Interviewer: The target is a nucleotidyltransferase domain-containing protein from Bacillaceae: MEKHLLITSLRQSVKKINLPLDDISIYLFGSFGKSPSASDIDLLLIYDEKKISVSKILEIRKKLYANHKNISHLPLDISILNISEEREVNFIFHEKAIQLL

The starting design is an 81-residue minibinder: MAKKLSEEEIEEKLQELEEEIEKAAEKAKESDDEDEEEKVFSYVSNRILNFFSLFKNSGVSEDGAFKAYRFARAFLSRRFR

Predicted starting complex, target first:
Amino acid sequence: MEKHLLITSLRQSVKKINLPLDDISIYLFGSFGKSPSASDIDLLLIYDEKKISVSKILEIRKKLYANHKNISHLPLDISILNISEEREVNFIFHEKAIQLL
Amino acid sequence: MAKKLSEEEIEEKLQELEEEIEKAAEKAKESDDEDEEEKVFSYVSNRILNFFSLFKNSGVSEDGAFKAYRFARAFLSRRFR
Repeated sequence: MEKHLLITSLRQSVKKINLPLDDISIYLFGSFGKSPSASDIDLLLIYDEKKISVSKILEIRKKLYANHKNISHLPLDISILNISEEREVNFIFHEKAIQLL
Repeated sequence: MAKKLSEEEIEEKLQELEEEIEKAAEKAKESDDEDEEEKVFSYVSNRILNFFSLFKNSGVSEDGAFKAYRFARAFLSRRFR
């Protein structure tokens, strides 16, 4: 499958989950989209810890894993940071992450 | 003046963190309790962030500290999948 088609499918899958988009951002990072031989798909979830509980973000992660089986056989890995953690580590910058939503 | 960590010291601390994540993940799975899973995730996330700060303040380059952090986050992700 061409990588731009998979990225489009990932965006559509994320949209179907009906996430609270004001409080959660989702990014794609890692070798996928940057290498023809990528071995997995890496997503970064960033949530506002003042508005979204850890329980809720873990629930969202489970939904993303469950829906992924319909999109790709590549393993999915999901990293979760809150806004405060992202400010400290600058994950988006270091990984050149691409915003999906 | 921050102390510079050797490459061996960095690897040792990462190995200790991996063992901590593994033990925490095993306990969360055994409990089958959503509240415990939430507590373990929060605890481990904080431990990984503290190690990032330790590496930055110990003379490790920001890029090097981030690579260690990224590895630990990936390990956490796989163990809590």

How does it sit on the target?

Designer: It docks through its second and third helices, although every structure and outcome here is computed, with no experiment behind it. On helix 2, Phe41 rests against target Val54, Leu58 and Ile80, while Glu37 pairs with target Arg61 and Lys62. On helix 3, Phe66, Tyr69 and Arg70 gather around target Phe91, and the binder's Arg73 and Ser77 hydrogen-bond to the backbone of a target strand.

Interviewer: With that as the incumbent, how do the binder replacements Glu38→Arg, Phe66→Arg, Tyr69→Leu and Arg73→Lys affect the bound state?

Designer: It is predicted to be greatly destabilised. In the incumbent, Glu38 touches target Val54 and Ser55, Arg73 bonds to the backbone of target Ile80, and both aromatic rings meet target Phe91. Losing those rings may be the main cost, but the mutant has no reliable pose to inspect.

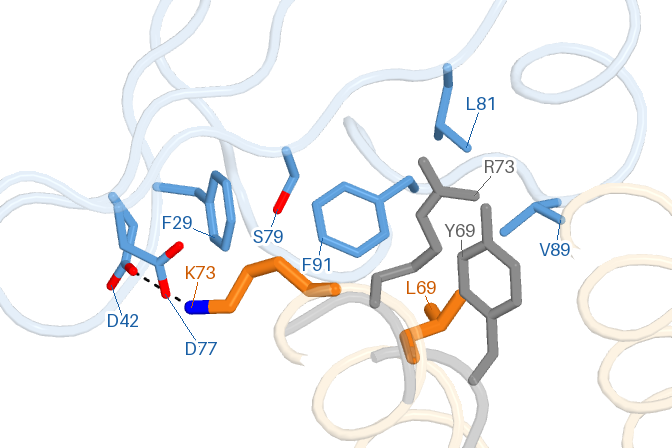
Arg73→Lys and Tyr69→Leu are shown near target Leu81, Val89 and Phe91, with old side chains gray, new ones orange and target residues blue. Here and below, any dashes link polar atoms that lie close in one sampled model; the text counts only contacts that most of the models share.

Interviewer: Do Phe41→Tyr and Arg70→Asn make it a weaker binder?

Designer: Yes, weaker in the prediction. Tyr41 keeps target Val54 and Leu58 but loses Ile80. Asn70 still touches target Phe91, but loses Phe29 and trades the salt bridge with target Glu95 for a hydrogen bond. Elsewhere, binder Glu62 gains contact with target His94, while binder Glu37 loses its bridge to target Arg61. A hydroxyl in a greasy patch and the lost charge could both contribute.

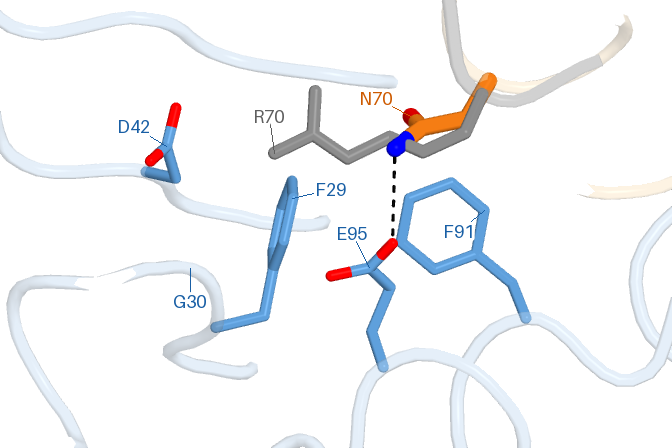
Arg70→Asn is shown with target Phe29, Phe91 and Glu95.

Interviewer: Does the Phe52→Leu, Phe66→Trp and Arg70→Lys mutant hold on as well as the incumbent?

Designer: No, it is expected to hold on far less well. The original Phe52 covers target Val89, Phe66 fits against target Phe91, His94 and Glu95, and Arg70 pairs with that same glutamate. Each replacement keeps its chemical class, so shape may matter, though the new contacts are unknown.

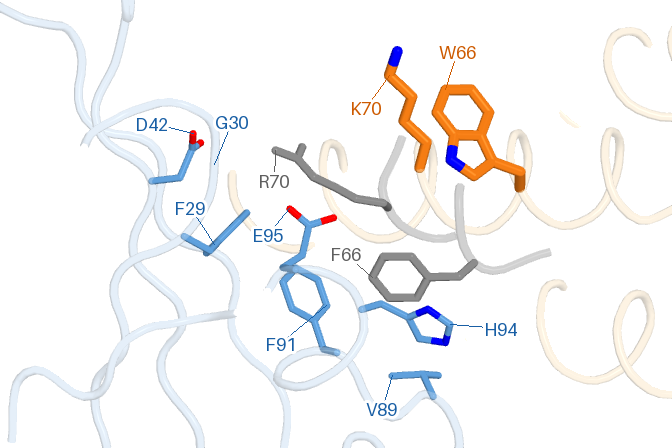
Phe66→Trp and Arg70→Lys are laid onto the incumbent's pose beside target Phe91, His94 and Glu95.

Interviewer: What do Phe41→Tyr, Phe52→Ile, Phe66→Leu and Tyr69→Asp do to the bound state?

Designer: The modelled complex is severely destabilised, with no convincing placement. All these positions normally present rings to hydrophobic target residues. Asp69 would also put a negative charge against target Val89 and Phe91, where shedding its water is probably costly.

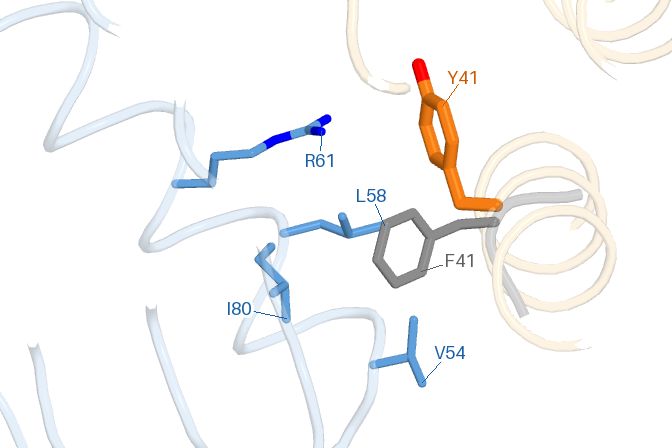
Phe41→Tyr is overlaid on the incumbent's pose near target Val54, Leu58 and Ile80.

Interviewer: Is binding weaker with Leu49→His, Phe66→His, Ser77→Leu and Arg81→Val?

Designer: Yes, predicted binding is far weaker, and the docking is uncertain. Leucine cannot reproduce Ser77's side-chain hydrogen bond to the backbone of target Ile78, nor valine Arg81's salt bridge with target Asp77. The histidines also bring polarity to positions that lie against target Glu88 and Phe91.

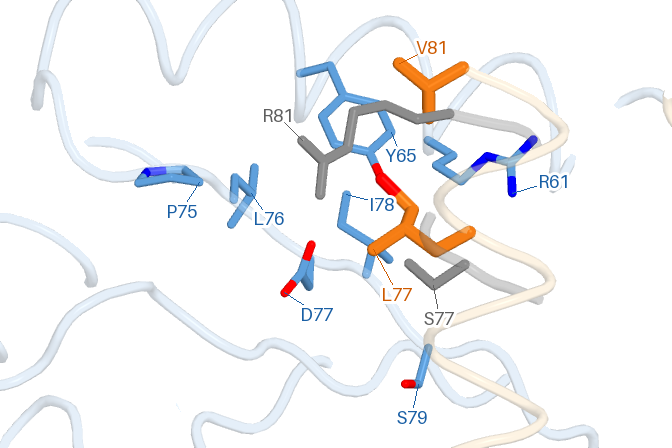
Ser77→Leu and Arg81→Val appear with target Tyr65, Asp77 and Ile78.

Interviewer: Does it hold on as well with Glu37→Asp, Leu49→His, Glu62→Tyr and Arg81→Ser?

Designer: No, its computed hold is much poorer. Asp37 may be too short for target Arg61 and Lys62, and Ser81 has no charge to offer target Asp77. Binder Leu49 normally meets target Glu88, whereas Glu62 only grazes target His94. Without a settled pose, the effects of replacing those two are unclear.

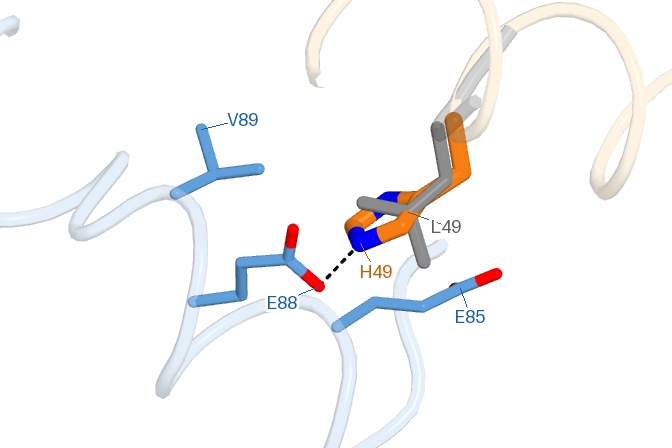
Leu49→His is shown beside target Glu85, Glu88 and Val89.

Interviewer: How would you characterise the impact of Phe66→Arg, Arg70→Val and Phe80→Tyr?

Designer: The bound state is predicted to be strongly destabilised, leaving no trustworthy arrangement. Binder Phe80 bonds to target Arg61 through its own backbone, which tyrosine could also do. I therefore suspect the loss of the ring against target Phe91 and of Arg70's bridge to target Glu95.

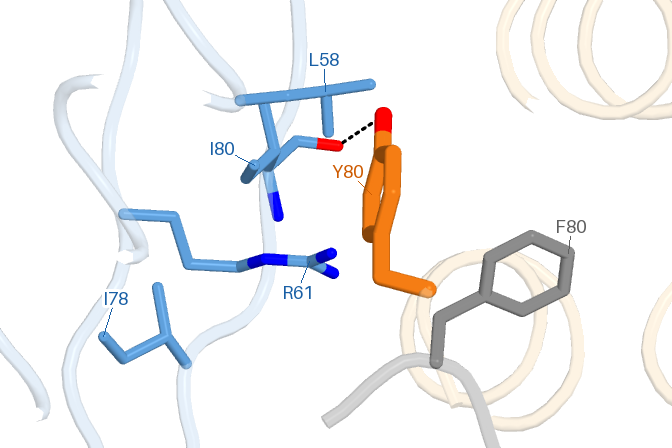
Phe80→Tyr appears near target Leu58, Arg61 and Ile78.

Interviewer: Do Phe41→Val and Arg70→Leu weaken binding?

Designer: Yes, greatly, according to the prediction. Valine probably cannot span target Val54, Leu58 and Ile80 as phenylalanine does, and leucine cannot form a salt bridge with target Glu95. That is inferred from the old contacts, since the mutant cannot be placed reliably.

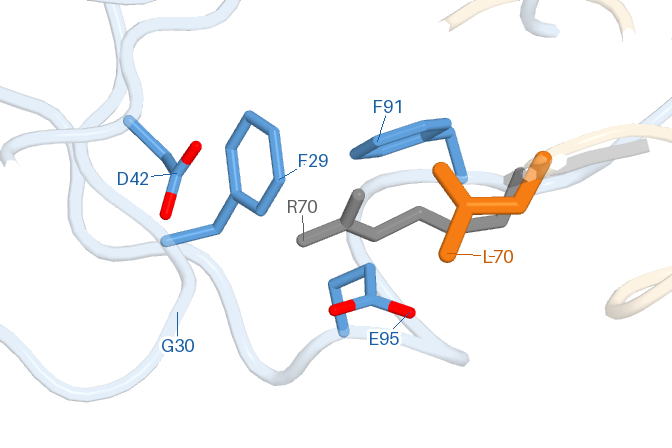
Arg70→Leu is drawn with target Phe29, Phe91 and Glu95.

Interviewer: Does the Leu49→Lys and Tyr69→Met mutant keep its grip?

Designer: No, its expected grip is far weaker, and its position is unresolved. Leu49 lies against target Glu88, so lysine might seem a natural partner. Any such benefit is apparently outweighed, perhaps by losing leucine's packing or the flat ring against target Val89 and Phe91.

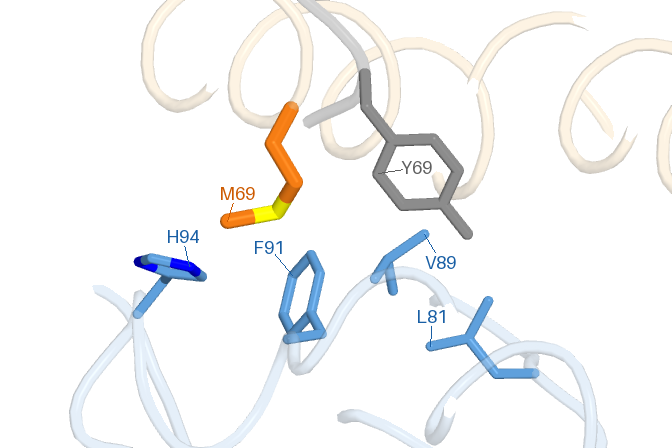
Tyr69→Met is shown among target Leu81, Val89 and Phe91.

Interviewer: How does the bound state respond to Glu37→Arg, Tyr69→Ser and Arg81→Pro?

Designer: It is heavily destabilised in the model, with no clear docking. In the old pose, Arg37 would face like charges at target Arg61 and Lys62. Ser69 would cover much less of target Val89 and Phe91, and Pro81 would forfeit the bridge to target Asp77.

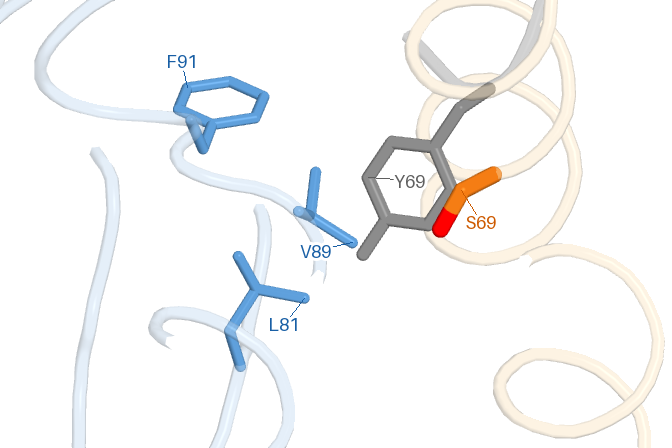
Tyr69→Ser appears with target Leu81, Val89 and Phe91.

Interviewer: Do Glu37→Asn, Glu38→Ser, Phe41→Lys and Arg81→Lys make a weaker binder?

Designer: Yes, a far weaker one is predicted, with no dependable geometry. Position 81 stays positive for target Asp77, but Asn37 gives up the salt bridges to target Arg61 and Lys62. Positions 38 and 41 both meet target Val54, and a charged Lys41 seems poorly suited to that hydrophobic patch.

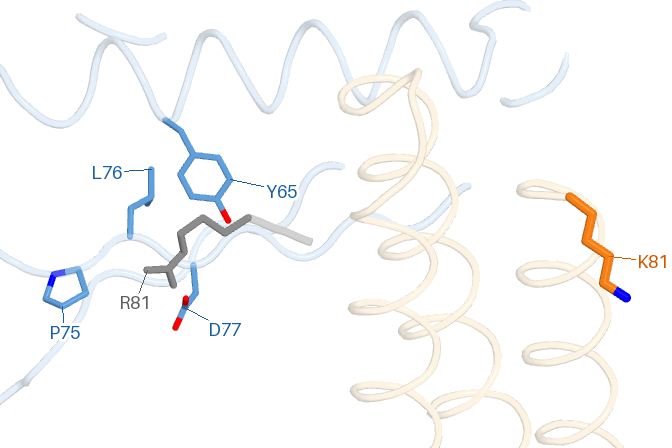
Arg81→Lys is laid onto the incumbent's pose near target Tyr65, Leu76 and Asp77.

Interviewer: Does the Phe52→Tyr and Ser53→Lys mutant hold on as well as before?

Designer: Yes, and it is predicted to hold on better. Tyr52 preserves the ring contact with target Val89. Where Ser53 hardly reaches target Glu88, the longer Lys53 lies against it. Opposite charges may help, although no salt bridge appears and neither replacement is tested alone. Both go into the new incumbent.

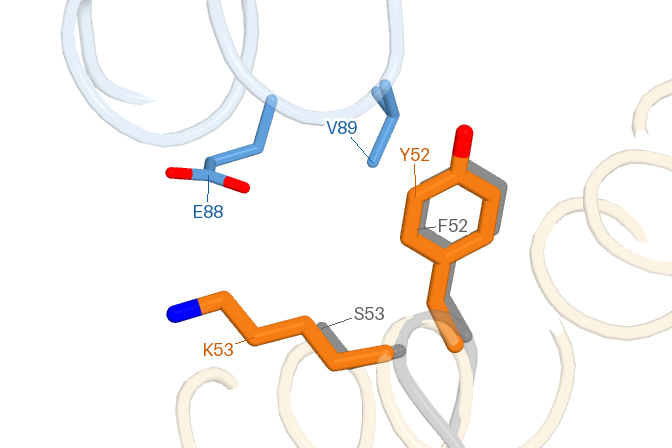
Phe52→Tyr and Ser53→Lys are shown with target Glu88 and Val89.

Interviewer: What is the impact of Phe41→Ile and Ser77→Lys on that complex?

Designer: It is computed to be much less stable, and no firm pose emerges. Isoleucine is hydrophobic but may fit target Val54, Leu58 and Ile80 less well than a ring. Binder Ser77 bonds to target Arg61 through its own backbone and also to the backbone of target Ile78, a close approach that lysine could crowd.

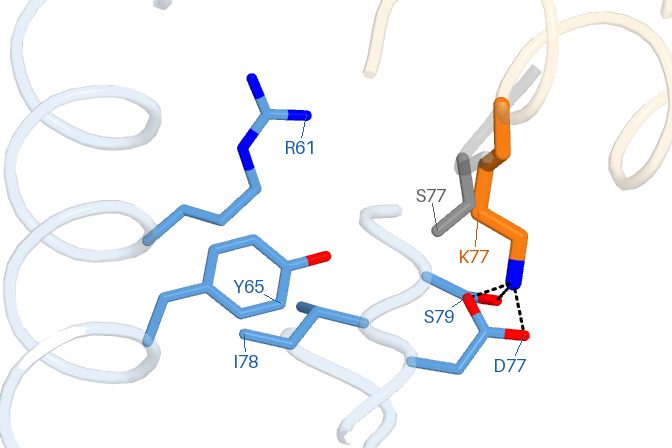
Ser77→Lys is drawn near target Arg61, Asp77 and Ile78.

Interviewer: Is binding weaker with Ser45→Leu, Lys53→Glu and Arg81→Glu?

Designer: Yes, far weaker in the model. In this incumbent, Ser45 only brushes target Glu85, and Arg81 scarcely meets target Arg61 and Tyr65, so those contacts explain little. Glu53 could repel target Glu88, but the mutant's placement is too uncertain to show it.

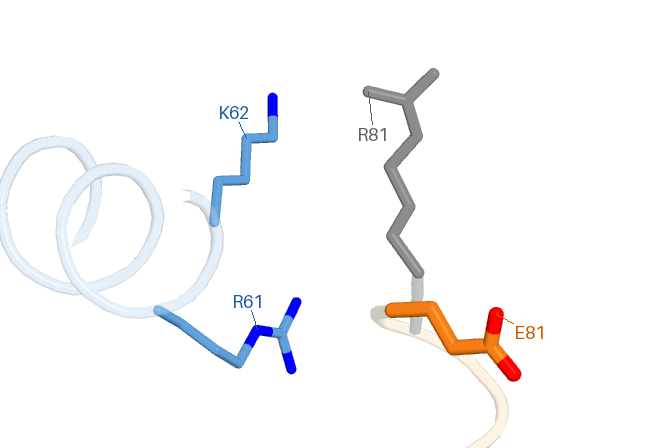
Arg81→Glu appears with target Arg61 and Lys62.

Interviewer: Does it hold on as well with Asp33→Ser, Asp63→Glu and Arg73→Lys?

Designer: Yes, and better, by prediction. Lys73 keeps the hydrogen bond to the backbone of target Ile80 but loses the salt bridge that Arg73 makes with target Glu85 in the incumbent. Binder Tyr69 gains contact with target Leu81, while binder positions 33 and 63 have no consistent partner before or after. The added packing may help, but the contacts don't settle the cause. All three replacements carry forward.

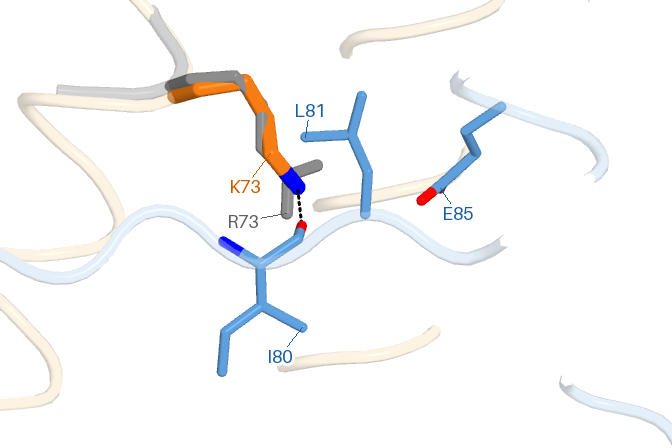
Arg73→Lys is shown beside target Ile80, Leu81 and Glu85.

Interviewer: How do Ile10→Ala, Glu38→Ala, Arg70→Lys and Phe80→Leu affect the bound state?

Designer: It is predicted to be stabilised, so this mutant becomes the incumbent. Ala38 still meets target Val54 and Ser55. Lys70 loses target Phe29 but retains target Phe91 and the Glu95 salt bridge. Leu80 only skims target Arg61, without the former backbone bond, and binder position 10 makes no lasting contact either way. These contacts don't account for the gain.

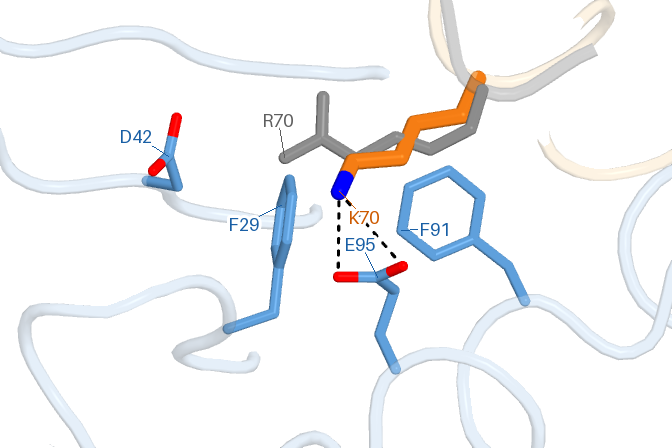
Arg70→Lys appears with target Phe29, Phe91 and Glu95.

Interviewer: Which design comes out best overall?

Designer: That incumbent, whose predicted interface is confident and far better than the starting one: MAKKLSEEEAEEKLQELEEEIEKAAEKAKESDSEDEEAKVFSYVSNRILNFYKLFKNSGVSEEGAFKAYKFAKAFLSRRLR

It carries Ile10→Ala, Asp33→Ser, Glu38→Ala, Phe52→Tyr, Ser53→Lys, Asp63→Glu, Arg70→Lys, Arg73→Lys and Phe80→Leu. In its model, Glu63 hydrogen-bonds to target His94, and binder Arg78 and Arg81 both pair with target Asp77. Its Lys70 and Lys73 also occur in mutants that fare badly, so a poor combination doesn't condemn every replacement in it.

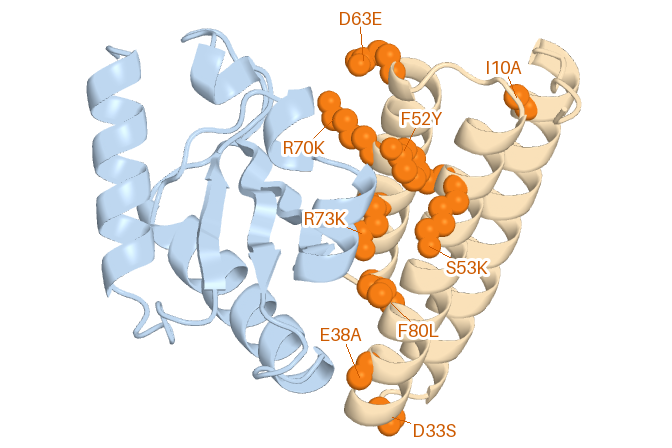
The whole final complex is shown with the target pale blue, the binder pale orange and side chains that differ from the start as orange spheres.

Interviewer: What does this target want from a binder?

Designer: The predictions favor aromatic rings on its hydrophobic patches: Phe41 against target Val54, Leu58 and Ile80, Tyr52 or Phe52 against target Val89, and Phe66 and Tyr69 around target Phe91. Along the target strand, they favor a small Ser77 and a long hydrogen-bond donor at binder position 73, both reaching the backbone.

Around that core they favor complementary charges: Glu37 for target Lys62, Lys53 beside target Glu88, lysine or arginine at 70 for target Glu95, and Arg81 for target Asp77. They also favor keeping Leu49 against target Glu88, while alanine suffices at binder position 38.

They disfavor combinations that shrink or charge the aromatic positions, enlarge Ser77, or remove or reverse those charges. Since every mutant combines replacements, each preference remains an inference.